The starting design, a 90-residue minibinder, sat against a Roadblock/LAMTOR2 domain-containing protein from the Asgard group, laying two helices on the target's helical face and pairing one strand with the edge of its sheet. All structures and binding outcomes described here were computed, not measured.

Target sequence: MSAKIDKIASILKELEKNCEVNNSALVSLKGQMMASALHNDVDEKGLAAMTAALTSVGNRVASTLQSGSTGSIVITGTDKLIIVHQLAQAVLIALAPADAKIGLIDFEINAALDKIKMVLG

Starting binder sequence: MAEEKFNLTEEDADMVLSSLKEAFKISEENAIAILGIAKFFIENLGPEARKRSEKKLEKLEKLSPETKKYGANLVQEGNRLTITLFKLKN

Folding the sequences together gives this model.
């Protein structure tokens, strides 16, 4: 839905203003880009593929550990911090500098997710 | 404090390897992240499944030599999975 996509894109832009997240996107459970606040040099297809893989990994790990679904995935150790938050209907992915403060990012991501959940219904 | 163990299957590894194959077509940077996950999954398979999956990974690694420089460690705490990528020595 075009109006929902625009609202979600605005939420993602606000997330990027409020913390060190510099690229963010909402990706469907099938790995398709639903909405984004990406900069020009970001590879959207690669990001969607990575998000799909991470969602599968998180679900498998959670099932193996009998903890239900994984709420978030963090990739660290390179020049980027990659944070993925799973929703019932979609996955939010956020990119930040390697040395970013993950606590503030978590706070802002949760605020954005609450707004996104309201848009998606 | 007990180390958590992952009960991962060859199907899990195949899903990650499929995602890695697509990532190599698009972006080497994203492929590095997925490669670390693939290596971790493969290391946690039983011996026969590991050998099969390692052969599949070797074919994919030829697409991007830079990816051979990385390993990964996975830790789950509550509902957060942390994947730490690190450069391999040598």
């Amino acid at each position: 839905m075009s109006a929902k996509i625009d609202k979600i894109a605005s939420i993602l832009k606000e997330l990027e203003k409020n913390c060190e997240v510099n690229n963010s996107a909402l990706v469907s459970l099938k790995g398709q880009m639903m909405a984004s606040a990406l900069h020009n040099d970001v590879d959207e297809k690669g990001l969607a593929a990575m998000t799909a893989a991470l969602t599968s990994v998180g679900n498998r790990v959670a099932s193996t550990l009998q903890s239900g679904s994984t709420g978030s995935i963090v990739i660290t150790g390179t020049d980027k911090l990659i944070i993925v938050h799973q929703l019932a209907q979609a996955v939010l992915i956020a990119l930040a500098p390697a040395d970013a403060k993950i606590g503030l990012i978590d706070f802002e991501i949760n605020a954005a997710l609450d707004k996104i959940k309201m848009v998606l219904g | 404090m007990a180390e958590e163990k992952f009960n991962l299957t060859e199907e899990d590894a195949d899903m990650v390897l499929s995602s890695l194959k697509e990532a190599f077509k698009i972006s080497e940077e994203n492929a590095i992240a997925i490669l670390g996950i693939a290596k971790f999954f493969i290391e946690n398979l039983g011996p026969e499944a590991r050998k099969r999956s390692e052969k599949k990974l070797e074919k994919l690694e030829k697409l991007s030599p830079e990816t051979k420089k990385y390993g990964a460690n996975l830790v789950q705490e509550g509902n957060r999975l942390t994947i730490t990528l690190f450069k391999l020595k040598n």

In the binder's second strand, L81, I83 and L85 formed backbone hydrogen bonds with target S72, V74 and T76. Its second helix placed I34, I37 and F41 against target M50, L54 and V57. Salt bridges joined binder D12, E29 and R80 to target R60, K80 and D106, respectively. Each mutant was built on the current lead, initially this design, and compared with it.

The first mutant carried L85Q in the second strand, where leucine rested against target I75 and T78. Its predicted grip on the target was looser than before, and the swap was dropped. Glutamine kept the backbone bond to target T76 and the I75 contact but lost T78, suggesting that a polar side chain suited this spot less well.

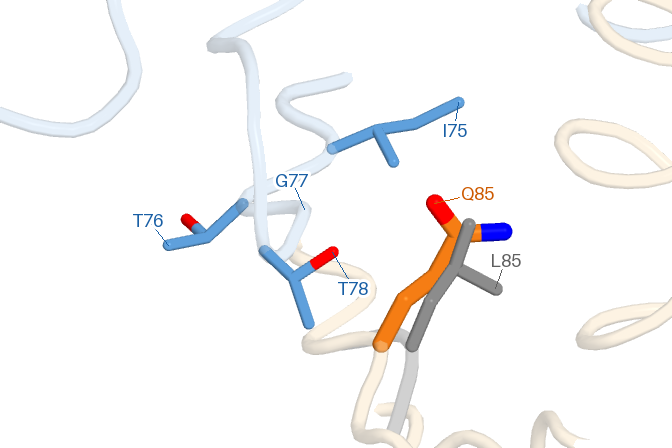
L85Q beside target I75, T76, G77 and T78, with the old side chain gray, the new one orange and target residues blue. Only one of the repeated predictions is pictured each time, with dashes for its possible hydrogen bonds; some don't hold up in repeat predictions, and the text doesn't count them.

N30W and L85I came together. N30, in the second helix, touched target G46 and M50, while L85 touched target I75 and T78. Predicted binding improved, and this mutant became the current lead. W30 reached target L47, M50 and I93, whereas I85 kept leucine's contacts. The large indole ring plausibly filled a hydrophobic recess, although neither swap was tested alone.

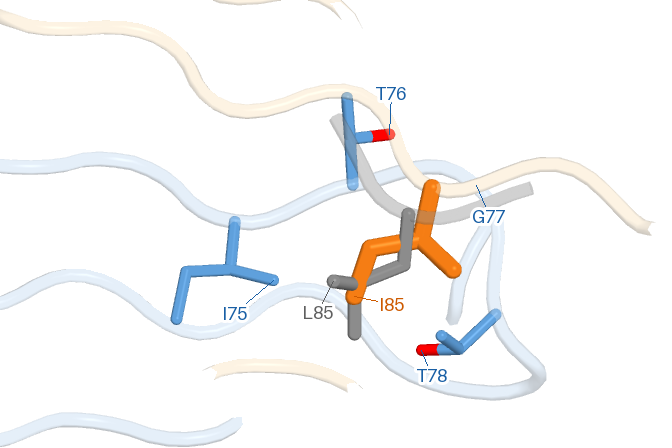
L85I beside target I75, T76, G77 and T78.

I34M changed a second-helix residue that lay against target M50. The mutant's affinity was estimated to be close to that of the current lead, and I34 stayed. Methionine additionally reached target A53 and L54, but the cost of ordering its flexible chain may have offset the wider contact.

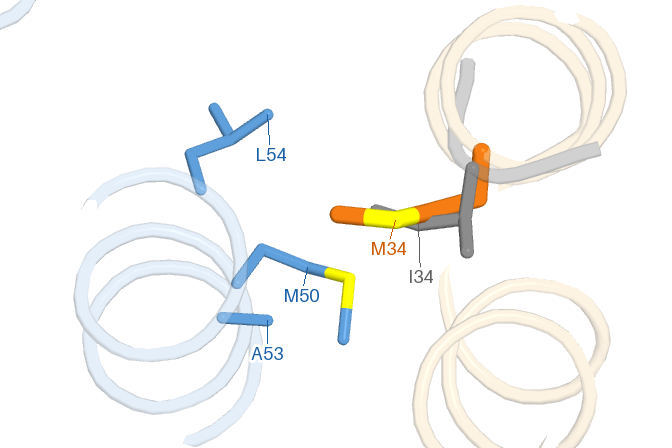
I34M with target M50, A53 and L54.

A33I enlarged a second-helix residue that only grazed target I75. The modelled complex bound far more tightly than that of the current lead, and the swap was kept. I33 fitted against target I75 and T78, while binder W30 traded target L47 for L54 and binder F41 gained target V61. The branched hydrophobic side chain probably filled space that alanine had left beside the target's sheet.

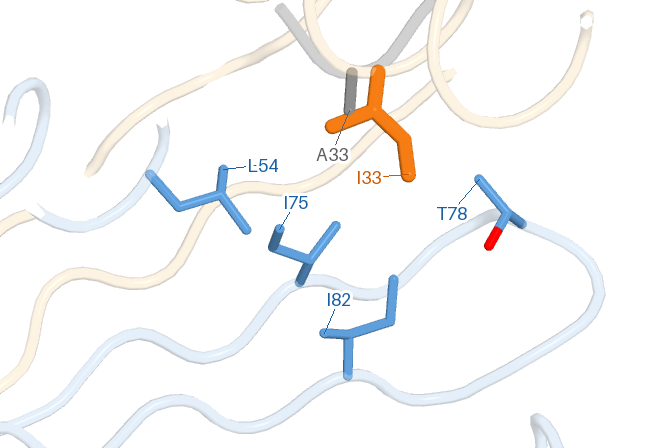
A33I among target L54, I75, T78 and I82.

F41M was paired with R80I. F41, in the second helix, covered target V57 and V61. R80, in the second strand, hydrogen-bonded to target S72, lay across V74 and formed the salt bridge with D106. The pair shifted predicted binding unfavorably and was discarded. M41 made no lasting contact, and I80 only brushed target S72 and V74. Losing the aromatic cover over the two valines was a plausible cause, but the swaps' effects were not separated.

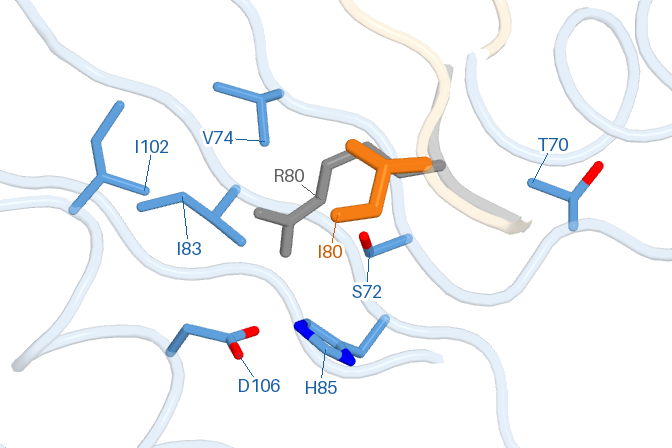
R80I with nearby target residues, including S72, V74 and D106.

S19F replaced a first-helix serine that, in the current lead, made only faint contact with target M50 and A53. The mutant's computed grip was tighter than before, and it became the current lead. F19 lay over target A53, S56 and V57, where the small side chains probably left room for a ring to bury more of the helix surface.

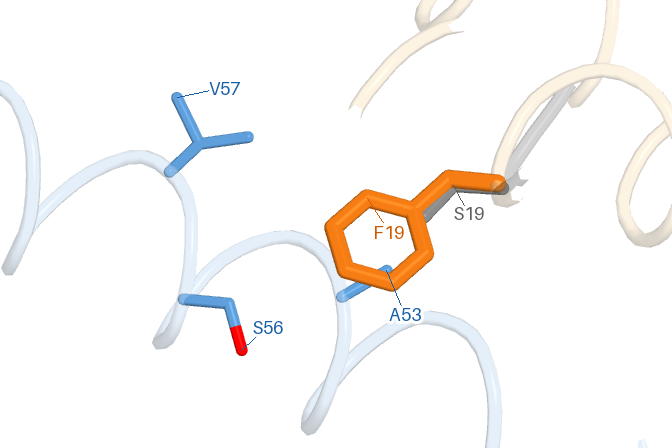
S19F against target A53, S56 and V57.

I33S and N79S were made together. I33 contacted target I75, while N79, in the loop before the second strand, touched target G71 and hydrogen-bonded to the backbone from T70 to S72. Predicted binding deteriorated sharply, and neither swap was kept. S33 scarcely reached target I75, and S79 retained only the backbone bond to target S72. The loss fitted the earlier preference for hydrophobic bulk at position 33, though the loosened loop may also have contributed.

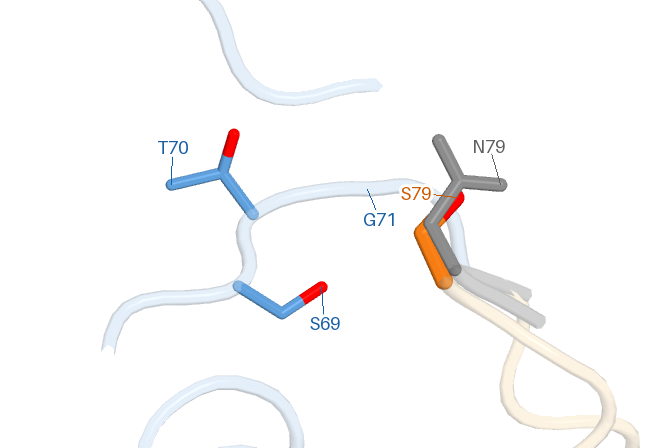
N79S near target S69, T70 and G71.

I34M was tried again, now alongside binder I33 and F19, with I34 still resting on target M50. Affinity was estimated to be about that of the current lead, which was retained. Methionine once more extended to target A53 and L54, suggesting that isoleucine already supplied what this position needed.

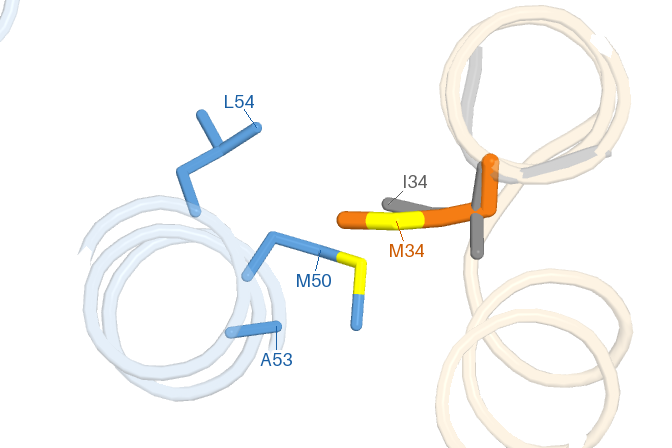
I34M beside target M50, A53 and L54.

L8D put a charge in the binder's N-terminal loop, where leucine lightly touched target T64. The modelled complex bound less tightly than that of the current lead, so L8 stayed. D8 had no persistent target contact, and the interface rearranged: among other shifts, binder F6 lost target V61 and binder F41 exchanged target V57 for R60. Aspartate may have unsettled a loop that favored a hydrophobic residue.

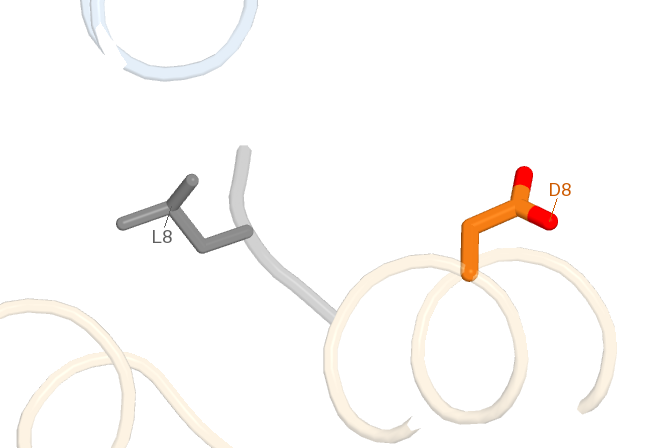
L8D, with the old binder laid onto the new pose and no target residue close enough to be drawn.

R80T replaced the strand arginine that engaged target S72, V74 and D106. It left predicted binding about where it was and was not adopted. Threonine kept a hydrogen bond to target S72 but lost the other two contacts, so the salt bridge appeared dispensable. This pointed toward F41M in the earlier pair, although isoleucine at position 80, which cannot make that side-chain hydrogen bond, could also have been costly.

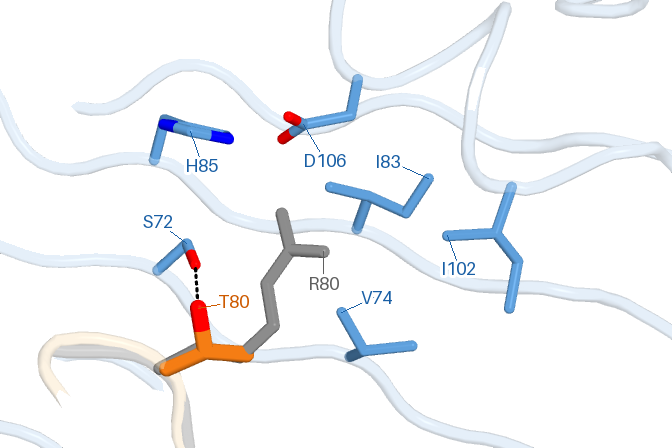
R80T with surrounding target residues, including S72, V74 and D106.

L81G removed a second-strand side chain that touched target V61, at a position whose backbone paired with target S72 and V74. The mutant's predicted grip was looser, and L81 was retained. Both backbone pairings survived, and binder L74 took up contact with target V61. Glycine probably left a gap in the hydrophobic packing and made the strand more flexible.

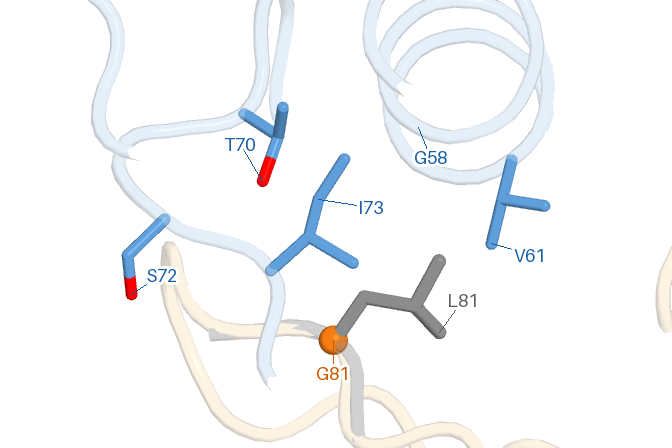
L81G among target G58, V61, T70, S72 and I73.

E4Q was combined with L35A. E4, in the N-terminal loop, leaned on target L65, while L35, in the second helix, had no regular contact with the target. Predicted binding improved, and both swaps were carried forward. Q4 only skimmed target L65 and A35 remained out of contact, so the contacts did not explain the gain or show which swap produced it.

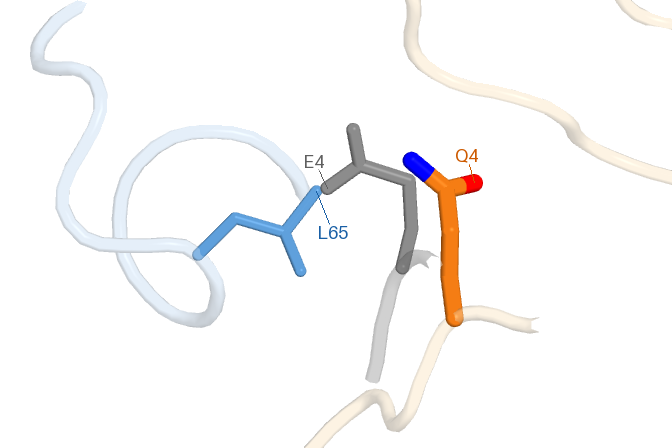
E4Q beside target L65.

T84S trimmed a second-strand residue in marginal contact with target T76. The mutant's estimated affinity was close to that of the current lead, and T84 stayed. Serine formed a hydrogen bond to target T76, and binder E29 gained one to target T78. Such bonds may have added little because they replaced similar bonds to water.

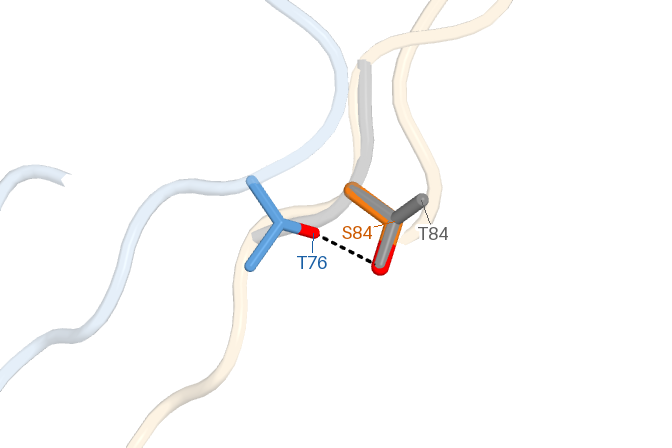
T84S next to target T76.

N7L and I83S were introduced together. N7, in the N-terminal loop, lay just within reach of target R60 and T64. Binder I83, in the second strand, nestled against target I73 and I75 and paired with the backbone of V74 and T76. The complex was predicted to bind far less tightly than that of the current lead, and both swaps were dropped. The mutant could not be placed reliably on the target, leaving its contacts unknown. Loss of a hydrophobic anchor in the paired strand was a likely cause, but an effect of N7L could not be excluded.

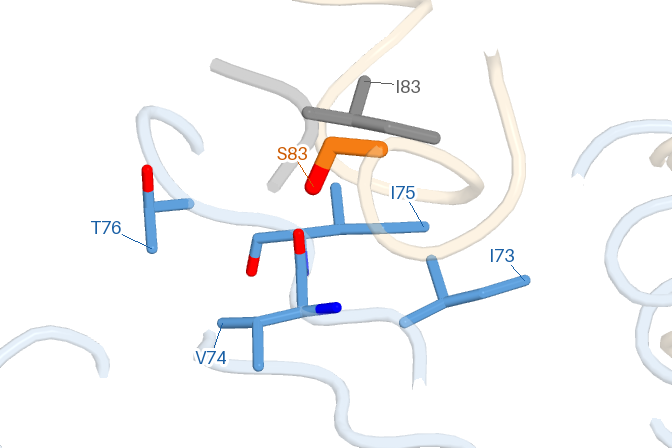
I83S, with the mutant laid onto the earlier design's pose beside target I73, V74, I75 and T76.

L8F and S64M altered two binder loop residues, of which L8 grazed target T64 and S64 had no consistent target contact. Together they left computed binding essentially unchanged and were not kept. F8 settled against target V61 and T64, while M64 stayed clear of the target. Position 8 thus seemed to tolerate a larger hydrophobic residue, with no evident benefit.

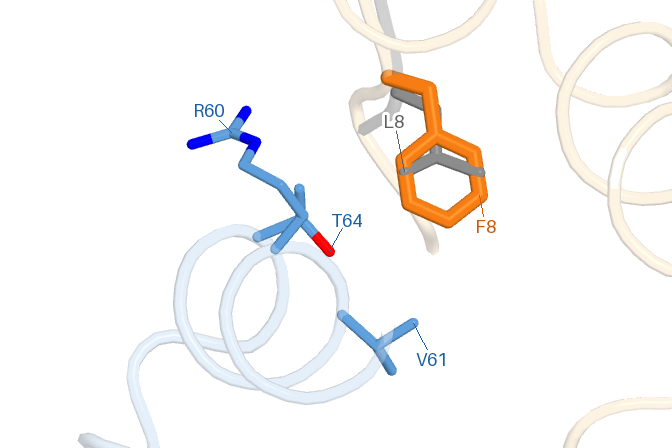
L8F near target R60, V61 and T64.

W30L shrank the second-helix tryptophan, which by then contacted target M50, L54 and I82. The mutant's modelled grip was looser than before, and W30 stayed. Leucine held target M50 and L54 but lost I82, and the salt bridge between binder D12 and target R60 also disappeared. The smaller side chain probably could not span the space between the target's helix and sheet.

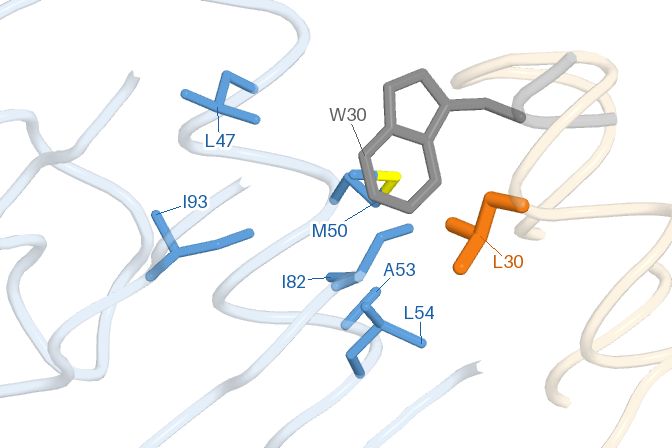
W30L among target residues including M50, L54 and I82.

W30I placed a beta-branched residue where tryptophan met the same target M50, L54 and I82. Predicted binding deteriorated, and the swap was rejected. I30 touched only target G46 and M50, as the original asparagine had, while binder E22 and A23 lost target M50 and binder F19 lost target V57. Together with W30L, this suggested that the site needed the indole's reach as well as its hydrophobicity.

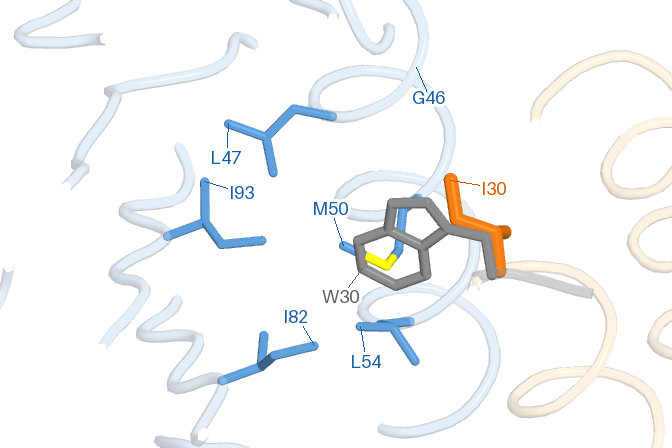
W30I among target residues including G46, M50, L54 and I82.

The best design overall carried E4Q, S19F, N30W, A33I, L35A and L85I. It ranked far above the start in predicted binding, and its interface was modelled with confidence.

Final binder sequence: MAEQKFNLTEEDADMVLSFLKEAFKISEEWAIIIAGIAKFFIENLGPEARKRSEKKLEKLEKLSPETKKYGANLVQEGNRLTITIFKLKN

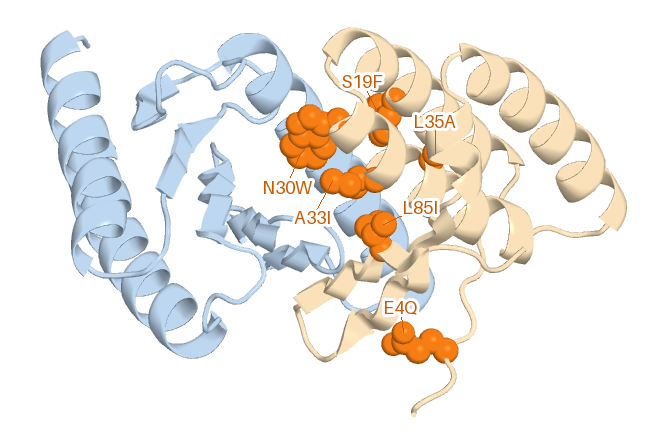
The whole final complex, with the target pale blue, the binder pale orange and the side chains that differ from the start as orange spheres.

For this target, the predictions favored a binder that paired its backbone with the sheet edge from G71 to T76 and supported that pairing with hydrophobic side chains. Binder L81 met target V61, binder I83 met target I73 and I75, and position 85 appeared to suit leucine or isoleucine. On the binder's helices, the clearest preferences were isoleucine at 33 against target I75, tryptophan at 30 spanning target M50, L54 and I82, and phenylalanine at 19 over target A53, S56 and V57. Binder F41 and N79 also seemed worth preserving, although the evidence for them, as for I83, came only from double mutants.

The predictions were largely indifferent to methionine at binder position 34, serine at 84 and threonine at 80, despite the contacts gained or lost. They disfavored aspartate at 8, smaller aliphatic residues at 30, glycine at 81, glutamine at 85 and, most strongly, the pairs that put serine at 33 or 83. Overall, they favored filling the target's hydrophobic surfaces with side chains large enough to reach them and keeping small or polar residues out of those positions.